# A nanobody binder for a YlbF family regulator, step by step

The target is a YlbF family regulator from Bacillota; the chain used may be one domain of it: MDNVIEKTKNLIEVFEESDLIKNLDHYKKIVLDNQELLELINKYNTSNDDYEKVSLKVKINSYEEYKEYMKYYNELFYYVMDINKRFKKYTDVRGCHK

The binder is a nanobody, and residues in both chains are numbered sequentially as shown, starting from this design: QVQLVESGGGSVQPGGSLRLSCVVSGYTSSIFGMGWFRQVPGKGLEWVSGIEIIFGNTYYADSVKGRFTISQDNAKNTVYLQMNSLKPEDTAMYYCAALAIGVSGSSLIYYWGKGTQVTVSS

A model of the two together, with the target as the first chain:
């Protein structure tokens, strides 16, 4: 039963020189260096008010570095979660996200 | 070295609920995503849910949307999967996984837990 997990580990090493991983790492560092954005994230994550959370999310979404980081995260997500693409396509019939 | 330990599996009747936990030890700041996979005997590994841990964005497979909720408690280095309205087809071994960027900044590392069994039967 561990064969699929071991193959997934091996697939990850294939991405070692990928521009996708480099770009994700680059924007991850820019995001973590922006204290104003991190404060907004902390407020969002600790809020109990649904209206406040919506407002904070809109403001977080205005940061270019957040959008770039999430773009590369989502692209990497599709590649490393390829096992689930067939299930999403099979159950959703649409299959495409963007 | 990062290690993941799942807990919270068990047997429940259809319509029941379970909460899975995944405790991360041997922390590395290079972890940027965590999630849950499941495996049904005779089938391949199926992605269930994920969380991007810097911003807290959550993701779900269509088959679990509206029933399962992924969340995190960074103070405890723990990711949770709240599973409500469980169905017999949710029966599987559930694995926690973490994604990290390698030291070079150009490689990806997966960490896996050993799994916790979830059984939904009447």
């Amino acid at each position: 039963m561990d064969n699929v997990i071991e193959k997934t580990k091996n697939l990850i090493e294939v991405f070692e020189e990928s521009d996708l991983i480099k770009n994700l790492d680059h924007y991850k560092k820019i995001v973590l260096d922006n204290q104003e954005l991190l404060e907004l994230i902390n407020k969002y994550n600790t809020s109990n008010d649904d209206y406040e959370k919506v407002s904070l999310k809109v403001k977080i979404n205005s940061y270019e570095e957040y959008k770039e980081y999430m773009k590369y995260y989502n692209e990497l997500f599709y590649y490393v979660m390829d096992i689930n693409k067939r299930f999403k396509k099979y159950t959703d019939v649409r299959g495409c996200h963007k | 070295q990062v290690q993941l330990v799942e807990s919270g599996g068990g047997s429940v009747q259809p319509g029941g609920s379970l909460r899975l936990s995944c405790v991360v030890s041997g922390y590395t700041s290079s972890i940027f995503g965590m999630g849950w996979f499941r495996q049904v005997p005779g089938k391949g590994l199926e992605w269930v849910s994920g969380i991007e841990i810097i911003f807290g964005n959550t993701y779900y497979a269509d088959s679990v949307k509206g029933r399962f909720t992924i969340s995190q408690d960074n103070a405890k280095n723990t990711v949770y999967l709240q599973m409500n309205s469980l169905k017999p087809e949710d029966t599987a071994m559930y694995y926690c996984a973490a994604l990290a960027i390698g030291v070079s900044g150009s490689s990806l590392i997966y960490y896996w837990g050993k799994g916790t069994q979830v059984t939904v039967s009447s």

Structures and outcomes alike are computed predictions from a structural model, likely but not verified by any measurement.

## Step 1: Tyr110Leu

Due to Tyr110Leu, in CDR3, the interaction was predicted to be reinforced relative to the starting design, so the mutation was carried forward. Tyr110 had packed against the target's Thr8, Ile12 and Val80. Leu110 itself made only light contact, with Ile12 and Ile83. The gains appeared around it: the binder's Phe37 now packed on Ile83, Tyr59 reached Phe77, and the backbone of Leu45 hydrogen-bonded to Asn84. Ile54 lost its contact with Leu32. A smaller, fully nonpolar side chain may have let its neighbors settle closer to this largely greasy surface.

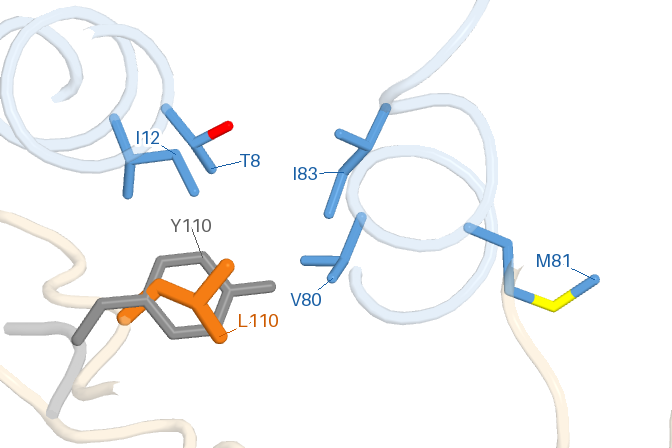
Tyr110Leu in close-up, with the old side chain in gray, the new one in orange, and the target's Thr8, Ile12, Val80, Met81 and Ile83 in blue. Here and below, any dashes link polar atoms that lie close in one sampled model; the description keeps to bonds found in a majority of the models.

## Step 2: Glu52Asp and Ile54Phe

Scoring Glu52Asp together with Ile54Phe, both in CDR2, suggested much poorer binding to the target than the current lead, which stayed in place. In that lead, Glu52 hydrogen-bonded to the target's Tyr69 and also packed on Tyr69, Met70 and Tyr73, while Ile54 lay against Lys28 and Tyr69. For the double mutant, the model could not place the binder with confidence, so there were no dependable new contacts to compare. Aspartate is shorter than glutamate and phenylalanine bulkier than isoleucine; either change could have disturbed the fit, and the pair does not show which mattered.

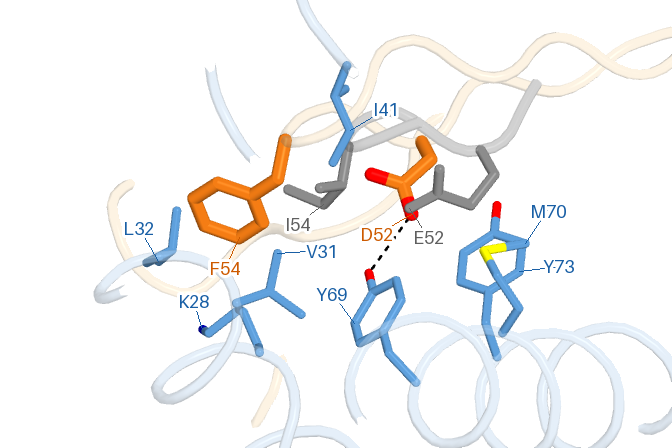
Glu52Asp and Ile54Phe, shown with the target's Lys28, Val31, Leu32, Ile41, Tyr69, Met70 and Tyr73.

## Step 3: Ile54Val and Asn57Leu

Once the variant with Ile54Val and Asn57Leu was considered, binding was expected to decrease relative to the current lead, and neither CDR2 mutation was kept. Ile54 had touched the target's Lys28 and Tyr69; Val54 held on to Lys28 only. Residue 57 packed on Met70 both as asparagine and as leucine. Nearby, Glu52 lost its packing on Met70, and Phe55 lost Ile60. Valine is smaller than isoleucine, which may explain the missing Tyr69 contact, but the effects of the two mutations cannot be separated.

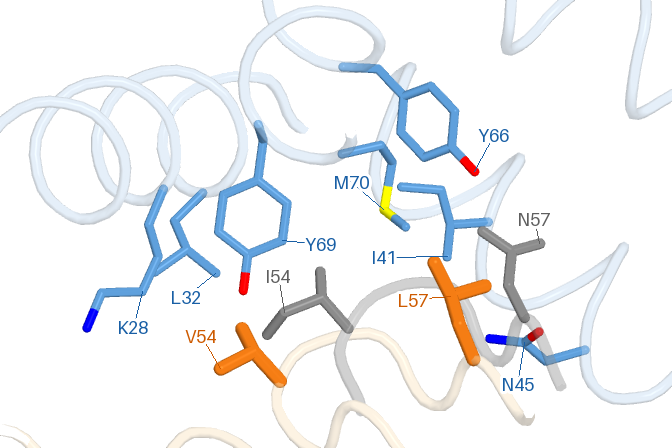
Ile54Val and Asn57Leu beside the target's Lys28, Leu32, Ile41, Asn45, Tyr66, Tyr69 and Met70.

## Step 4: Phe55Trp and Leu108Ala

Phe55Trp with Leu108Ala in the binder: this pair was predicted to weaken binding to the target severely, and the current lead did not change. Phe55, in CDR2, had been surrounded by the target's Val31, Ile41, Ile60, Tyr66, Tyr69 and Met70. Leu108, in CDR3, had packed on Ile21 and Leu76. With both replaced, the predicted position of the binder was too uncertain to read contacts from. Tryptophan is larger than phenylalanine and may not have fitted the same space, though this step alone could not clear Ala108 of blame.

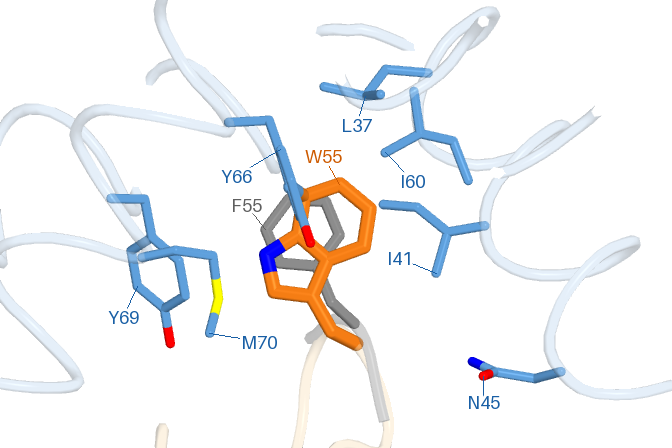
Phe55Trp, with the target's Leu37, Ile41, Asn45, Ile60, Tyr66, Tyr69 and Met70.

## Step 5: Gly56Ser and Leu108Ala

The variant with Gly56Ser and Leu108Ala was predicted to show stronger binding than the current lead, and it became the new one. In CDR2, residue 56 made only slight contact with the target's Asn45, before and after. In CDR3, Leu108 had packed on Ile21 and Leu76. Ala108 kept Ile21, added Phe15, and formed a backbone-to-backbone hydrogen bond with Phe15. Leu99 took up packing on Leu76, Phe32 on Lys28, and Ile54 on Leu32, while Leu45 lost its backbone hydrogen bond to Asn84. The small alanine may have let the two backbones approach, although Ser56 could also have contributed. Because Ala108 was accepted here, Trp55 looks the likelier problem in step 4.

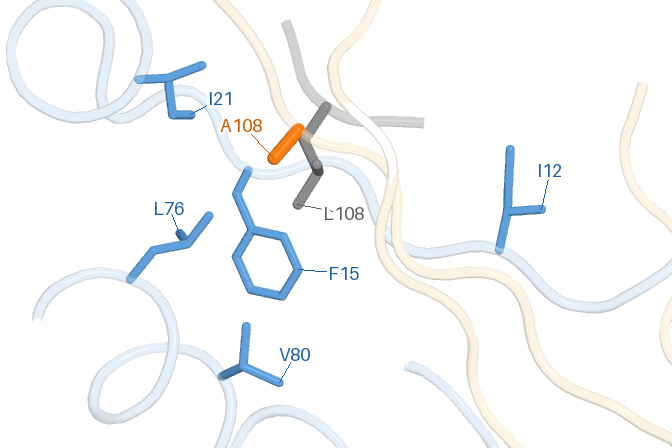
Leu108Ala, with the target's Ile12, Phe15, Ile21, Leu76 and Val80.

## Step 6: Tyr59Arg and Ile101Gly

Due to Tyr59Arg and Ile101Gly, the interaction was predicted to be badly undermined, and both were dropped. Tyr59, in CDR2, had packed on the target's Tyr73 and Phe77 and hydrogen-bonded to Asn74; Arg59 kept only Phe77. Ile101, in CDR3, had packed on Asp25, whereas Gly101 held no lasting contact. The whole binder also moved in the model. Ser29 gained a backbone hydrogen bond to Lys28, but Ile54 lost Leu32 and Ser106 lost Lys22. Arginine has no aromatic ring and glycine no side chain, so both changes plausibly cost packing; their shares are unknown.

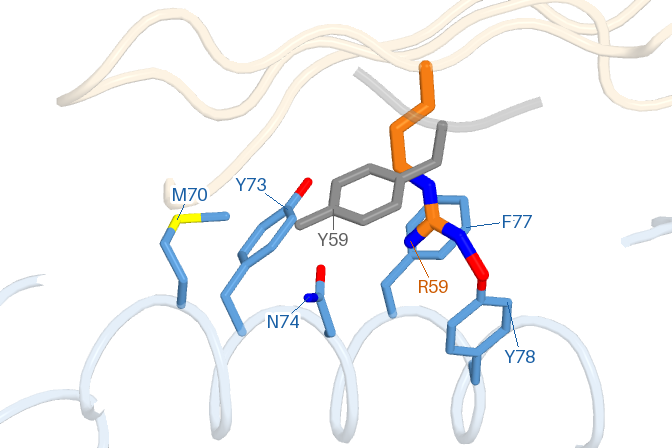
Tyr59Arg near the target's Met70, Tyr73, Asn74, Phe77 and Tyr78.

## Step 7: Gly33Asp and Phe55Leu

Scoring Gly33Asp with Phe55Leu suggested poorer binding to the target, and the current lead was retained. In CDR1, Gly33 had only brushed the target's Tyr73; Asp33 packed on it and formed a hydrogen bond. In CDR2, Phe55 had packed on Val31, Leu37, Ile41, Ile60, Tyr66 and Tyr69. Leu55 lost the first two and Ile60, picked up Met70, and made a backbone hydrogen bond to Asn45. Elsewhere, Phe32 lost Lys28, and the hydrogen bonds from Asn57 to Tyr66 and from Tyr59 to Asn74 disappeared. Leucine is smaller than phenylalanine and not aromatic, which may account for the thinner packing, but the two mutations were not tested apart.

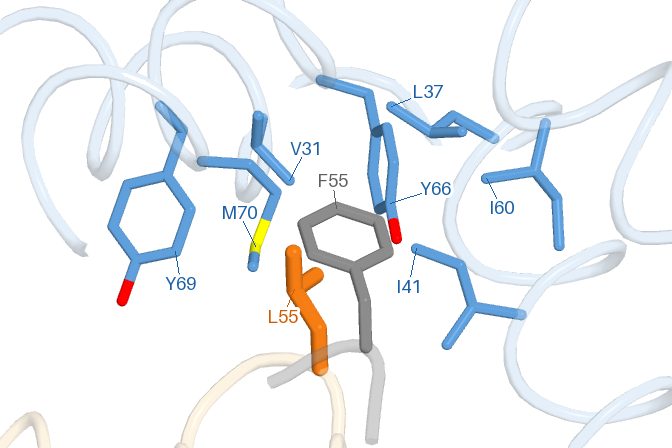
Phe55Leu among the target's Val31, Leu37, Ile41, Ile60, Tyr66, Tyr69 and Met70.

## Step 8: Gly105Tyr and Ser106Val

Once the variant with Gly105Tyr and Ser106Val was considered, binding was expected to decrease relative to the current lead, so these CDR3 mutations were set aside. Gly105 had lightly touched the target's Ile21, Lys22 and Asp25; Tyr105 packed on Asp25. Ser106 had packed on Lys22; Val106 moved to Ser18. Contacts were exchanged more than lost, so they do not fully explain the result. One possibility is that added bulk and a nonpolar valine suited this polar, charged edge poorly.

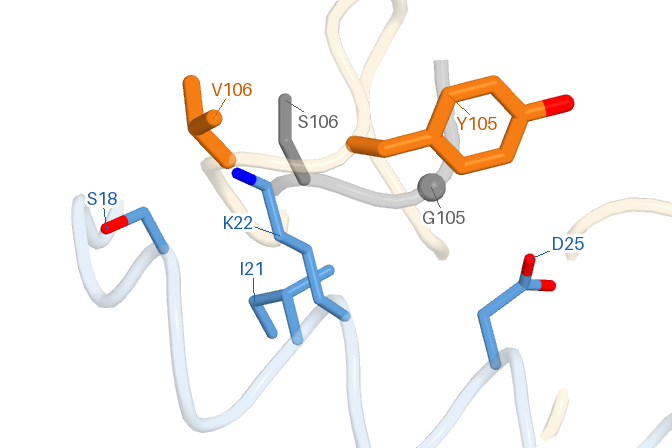
Gly105Tyr and Ser106Val, with the target's Ser18, Ile21, Lys22 and Asp25.

## Step 9: Phe55Tyr

Phe55Tyr in the binder: this single CDR2 mutation was predicted to weaken binding to the target severely, and Phe55 remained in the current lead. The contact change was small. Tyr55 still packed on the target's Val31, Ile41, Ile60, Tyr66 and Tyr69, losing only Leu37. Tyrosine is phenylalanine plus a polar hydroxyl, and placing that group among mostly nonpolar side chains, with no new hydrogen bond seen, is a likely cost. Here nothing else was mutated, so the predicted loss belongs to position 55.

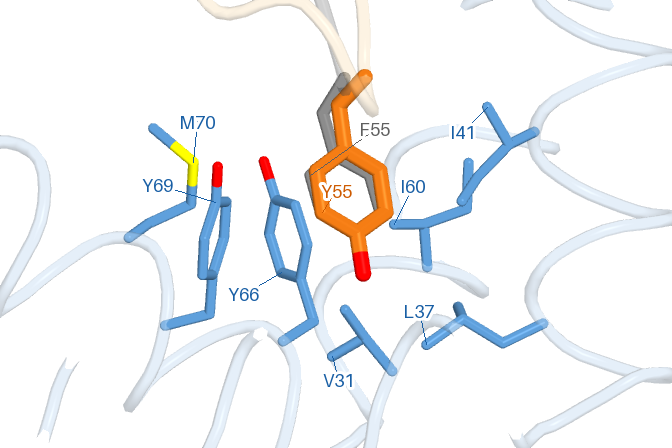
Phe55Tyr, with the target's Val31, Leu37, Ile41, Ile60, Tyr66, Tyr69 and Met70.

## Step 10: Phe55Leu and Ser107Asp

The variant with Phe55Leu and Ser107Asp was predicted to show weaker binding than the current lead, which was left unaltered. Leu55 packed on just two of the target residues that Phe55 had held, Ile41 and Tyr66, giving up Val31, Leu37, Ile60 and Tyr69. In CDR3, Ser107 had lightly touched Val14, Phe15, Glu16 and Ile21, while Asp107 packed on Val14. The smaller leucine again probably filled the site less well, as in step 7, though in both steps it arrived with a partner.

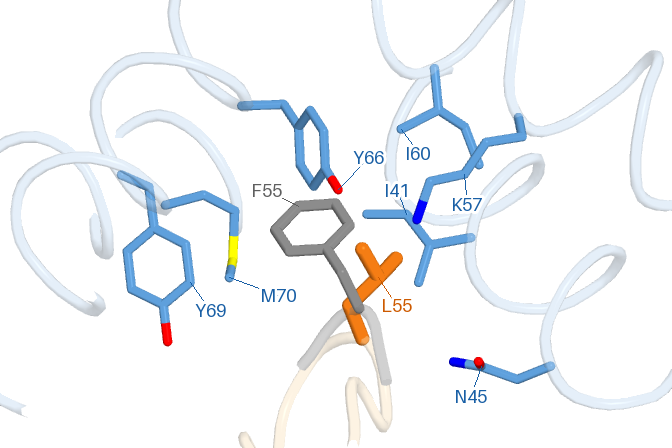
Phe55Leu, with the target's Ile41, Asn45, Lys57, Ile60, Tyr66, Tyr69 and Met70.

## Step 11: Asn57Trp

Due to Asn57Trp, in CDR2, the interaction was predicted to be essentially undisturbed, and the current lead was not replaced. The binder's Asn57 had hydrogen-bonded to the target's Lys57 and Tyr66 and packed on Met70. Trp57 kept the bond to Tyr66 and the Met70 contact, lost the bond to Lys57, and packed more broadly, on Tyr44, Lys57 and Tyr66 as well. Tyr59 lost its hydrogen bond to Asn74. Extra aromatic packing may have roughly offset the lost polar contacts.

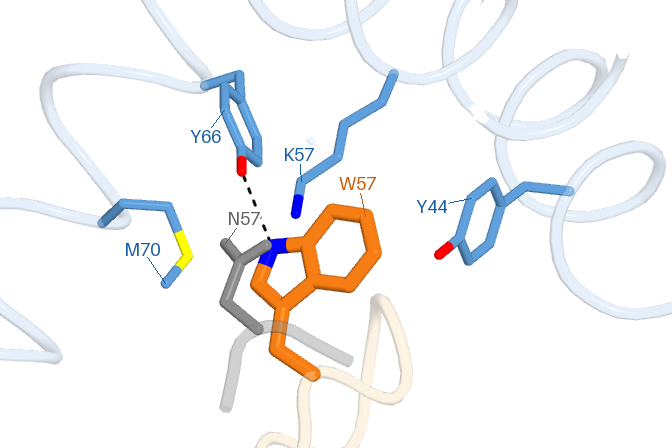
Asn57Trp, with the target's Tyr44, Lys57, Tyr66 and Met70.

## Step 12: Phe32Ala

Scoring Phe32Ala suggested about unchanged binding to the target, so this CDR1 mutation was not adopted. Phe32 had packed on the target's Leu24, Lys28, Tyr73 and Leu76; the much smaller Ala32 kept only Tyr73. In the same model, the backbone of Ser29 gained a hydrogen bond to Lys28, which may have compensated in part. The phenylalanine ring apparently contributed less to the prediction than its list of contacts would imply.

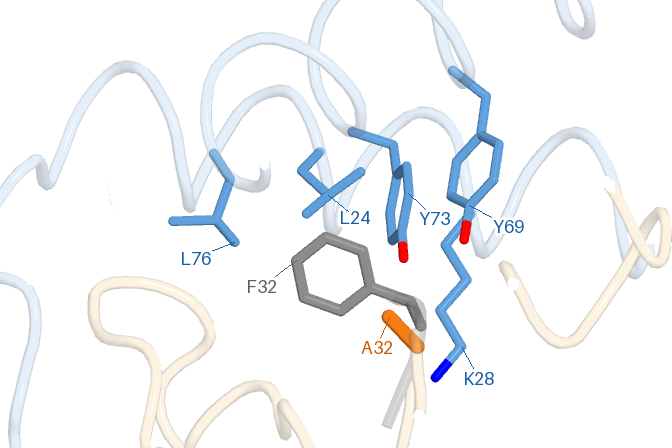
Phe32Ala, with the target's Leu24, Lys28, Tyr69, Tyr73 and Leu76.

## Step 13: Asn57Val and Tyr59Lys

Once the variant with Asn57Val and Tyr59Lys was considered, binding was expected to stay about level with the current lead, which was kept. Val57 still packed on the target's Met70 but lost the hydrogen bonds to Lys57 and Tyr66. Lys59 retained the hydrogen bond to Asn74 and the packing on Phe77, losing Tyr73. Ser106 gained contact with Ser18. Lysine combines a polar end with a long nonpolar stretch, which may be why it stood in for tyrosine tolerably.

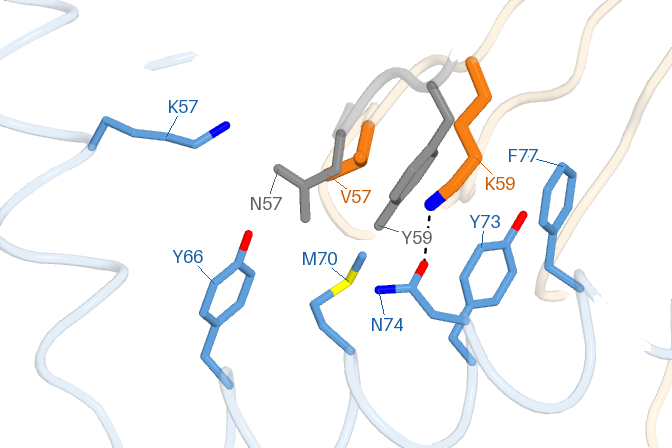
Asn57Val and Tyr59Lys, with the target's Lys57, Tyr66, Met70, Tyr73, Asn74 and Phe77.

## Step 14: Phe32Ile and Gly102Ser

Phe32Ile with Gly102Ser in the binder: this pair was predicted to strengthen binding to the target, and it became the current lead. In CDR1, Ile32 kept the contacts of Phe32 with the target's Leu24, Lys28 and Tyr73, giving up Leu76. In CDR3, residue 102 had no lasting target contact as either glycine or serine. Ile54 lost Lys28, and Ser106 lost Lys22. With contacts lost and none gained, the interface does not explain the improvement, nor can it be assigned to either mutation.

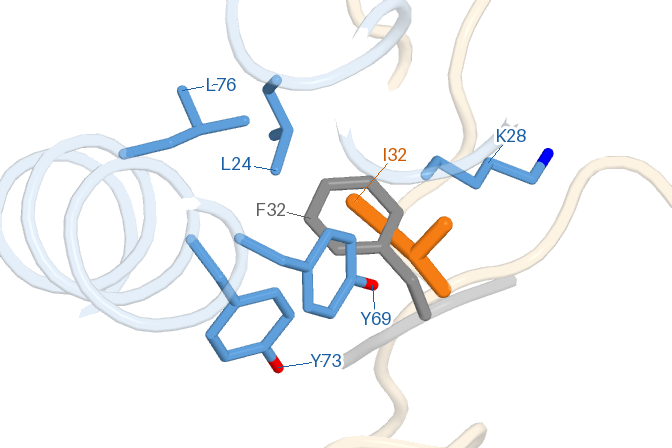
Phe32Ile, with the target's Leu24, Lys28, Tyr69, Tyr73 and Leu76.

## Step 15: Ile32Val

The Ile32Val variant would presumably show binding about on par with the current lead, so Ile32 stayed. Val32 still packed on the target's Lys28 and Tyr73 but no longer on Leu24. Valine is slightly smaller than isoleucine and equally nonpolar, so a minor effect is unsurprising.

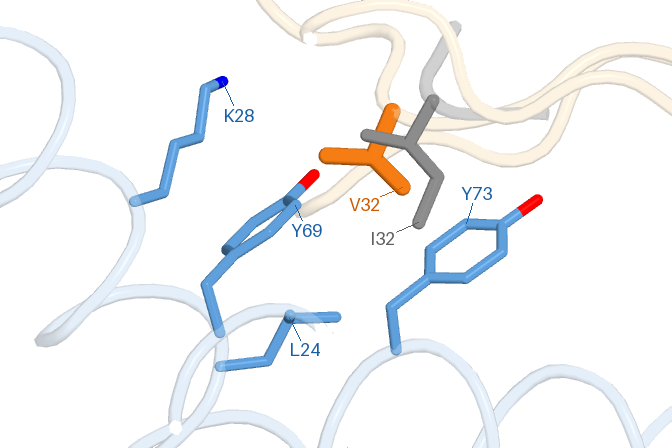
Ile32Val, with the target's Leu24, Lys28, Tyr69 and Tyr73.

## Step 16: Ser107Asp and Tyr111Gln

Due to Ser107Asp and Tyr111Gln, both in CDR3, the interaction was predicted to be largely undisturbed, and the current lead carried on without them. Ser107 had made light contact with the target's Phe15, Glu16 and Ile21. Asp107 placed a negative charge near that of Glu16, which would normally be unfavorable. Tyr111 had packed on Ile12, and Gln111 had no lasting contact. Neither change visibly helped, so the level result suggests that these side chains carried little weight.

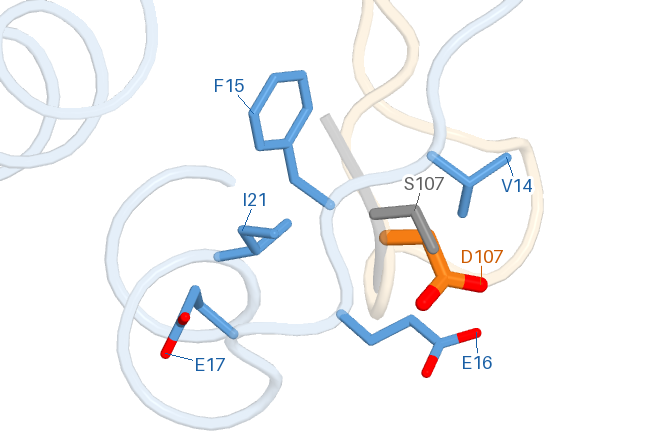
Ser107Asp, with the target's Val14, Phe15, Glu16, Glu17 and Ile21.

## Step 17: Ser107Asn and Tyr111Met

Scoring Ser107Asn with Tyr111Met suggested about unchanged binding to the target, and the current lead again stood. Asn107 packed on the target's Val14 in place of serine's light contacts with Phe15, Glu16 and Ile21. Met111 only grazed Leu11 and Ile12, where Tyr111 had packed on Ile12. Asparagine is polar but uncharged, so it avoided the like charges of step 16, yet the predicted outcome was similar.

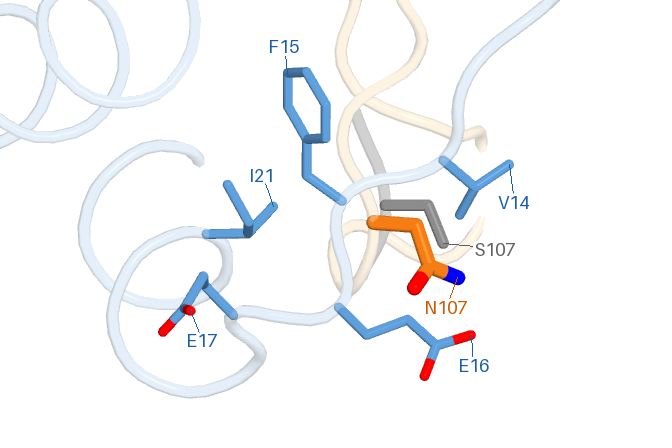
Ser107Asn, with the target's Val14, Phe15, Glu16, Glu17 and Ile21.

## Step 18: Ile32Arg

Once the Ile32Arg variant was considered, binding was expected to decrease sharply relative to the current lead, and the mutation was rejected. Ile32 had packed on the target's Leu24, Lys28 and Tyr73. Arg32 lost that packing and set its positive charge close to that of Lys28. Ile54 regained Lys28 but lost Leu32, Phe55 lost Leu37, and Ile101 lost Asp25. Repulsion between like charges, along with the lost nonpolar contact, is the probable reason.

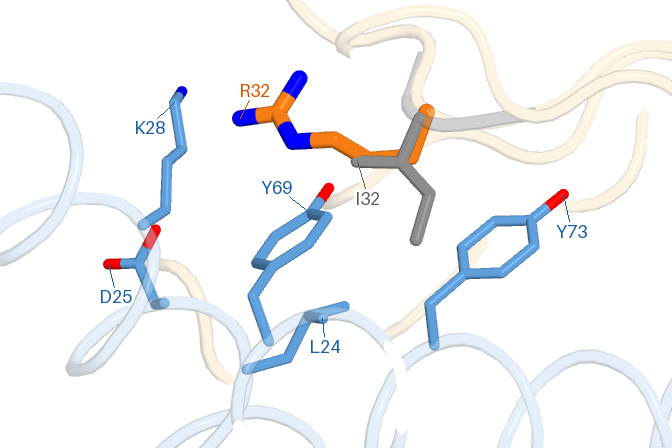
Ile32Arg, with the target's Leu24, Asp25, Lys28, Tyr69 and Tyr73.

## The resulting design

The best design overall was the lead from step 14, carrying Tyr110Leu, Gly56Ser, Leu108Ala, Phe32Ile and Gly102Ser. It was predicted to bind much more strongly than the starting design, with moderate confidence in its modeled interface: QVQLVESGGGSVQPGGSLRLSCVVSGYTSSIIGMGWFRQVPGKGLEWVSGIEIIFSNTYYADSVKGRFTISQDNAKNTVYLQMNSLKPEDTAMYYCAALAISVSGSSAILYWGKGTQVTVSS

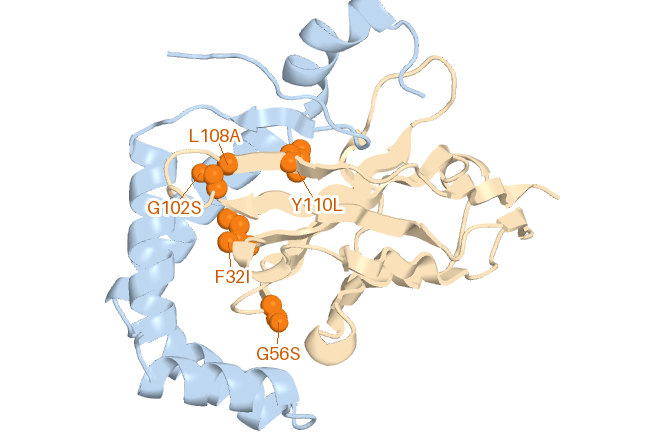
The whole final complex, with the target in pale blue, the binder in pale orange, and the side chains that differ from the start as orange spheres.

## What this target wants from a binder

The predictions favor a phenylalanine at position 55, set among the target's Val31, Leu37, Ile41, Ile60, Tyr66 and Tyr69. Tyrosine alone was predicted to be much worse, and the pairs containing leucine or tryptophan also fell behind. Around it, Glu52 hydrogen-bonds to Tyr69 and Ile54 packs on Leu32 and Tyr69; keeping both is prudent, though their replacements were tested only in pairs.

Position 32 favors a small or medium nonpolar side chain. Isoleucine and valine were about equal, and alanine matched phenylalanine in the earlier lead. A positive charge there, near the target's Lys28, is best avoided.

In CDR3, leucine at 110 was favored over tyrosine. Alanine at 108 suits close backbone pairing with the target's Phe15, although its benefit came alongside Ser56. Bulk at 105 and a nonpolar residue at 106 are doubtful as a pair. Ile101 packs on Leu24 and Asp25, and its loss was tested only together with Tyr59Arg.

Other positions look more forgiving. Position 57 accepted tryptophan, and also valine alongside Lys59, but leucine there belonged to a weaker pair. Position 59 can hydrogen-bond to Asn74 as tyrosine or lysine, while arginine appeared only in a poor pair. Changes at 107 and 111 made together had little predicted effect, so those positions offer room for variation more than an obvious route to a better predicted design.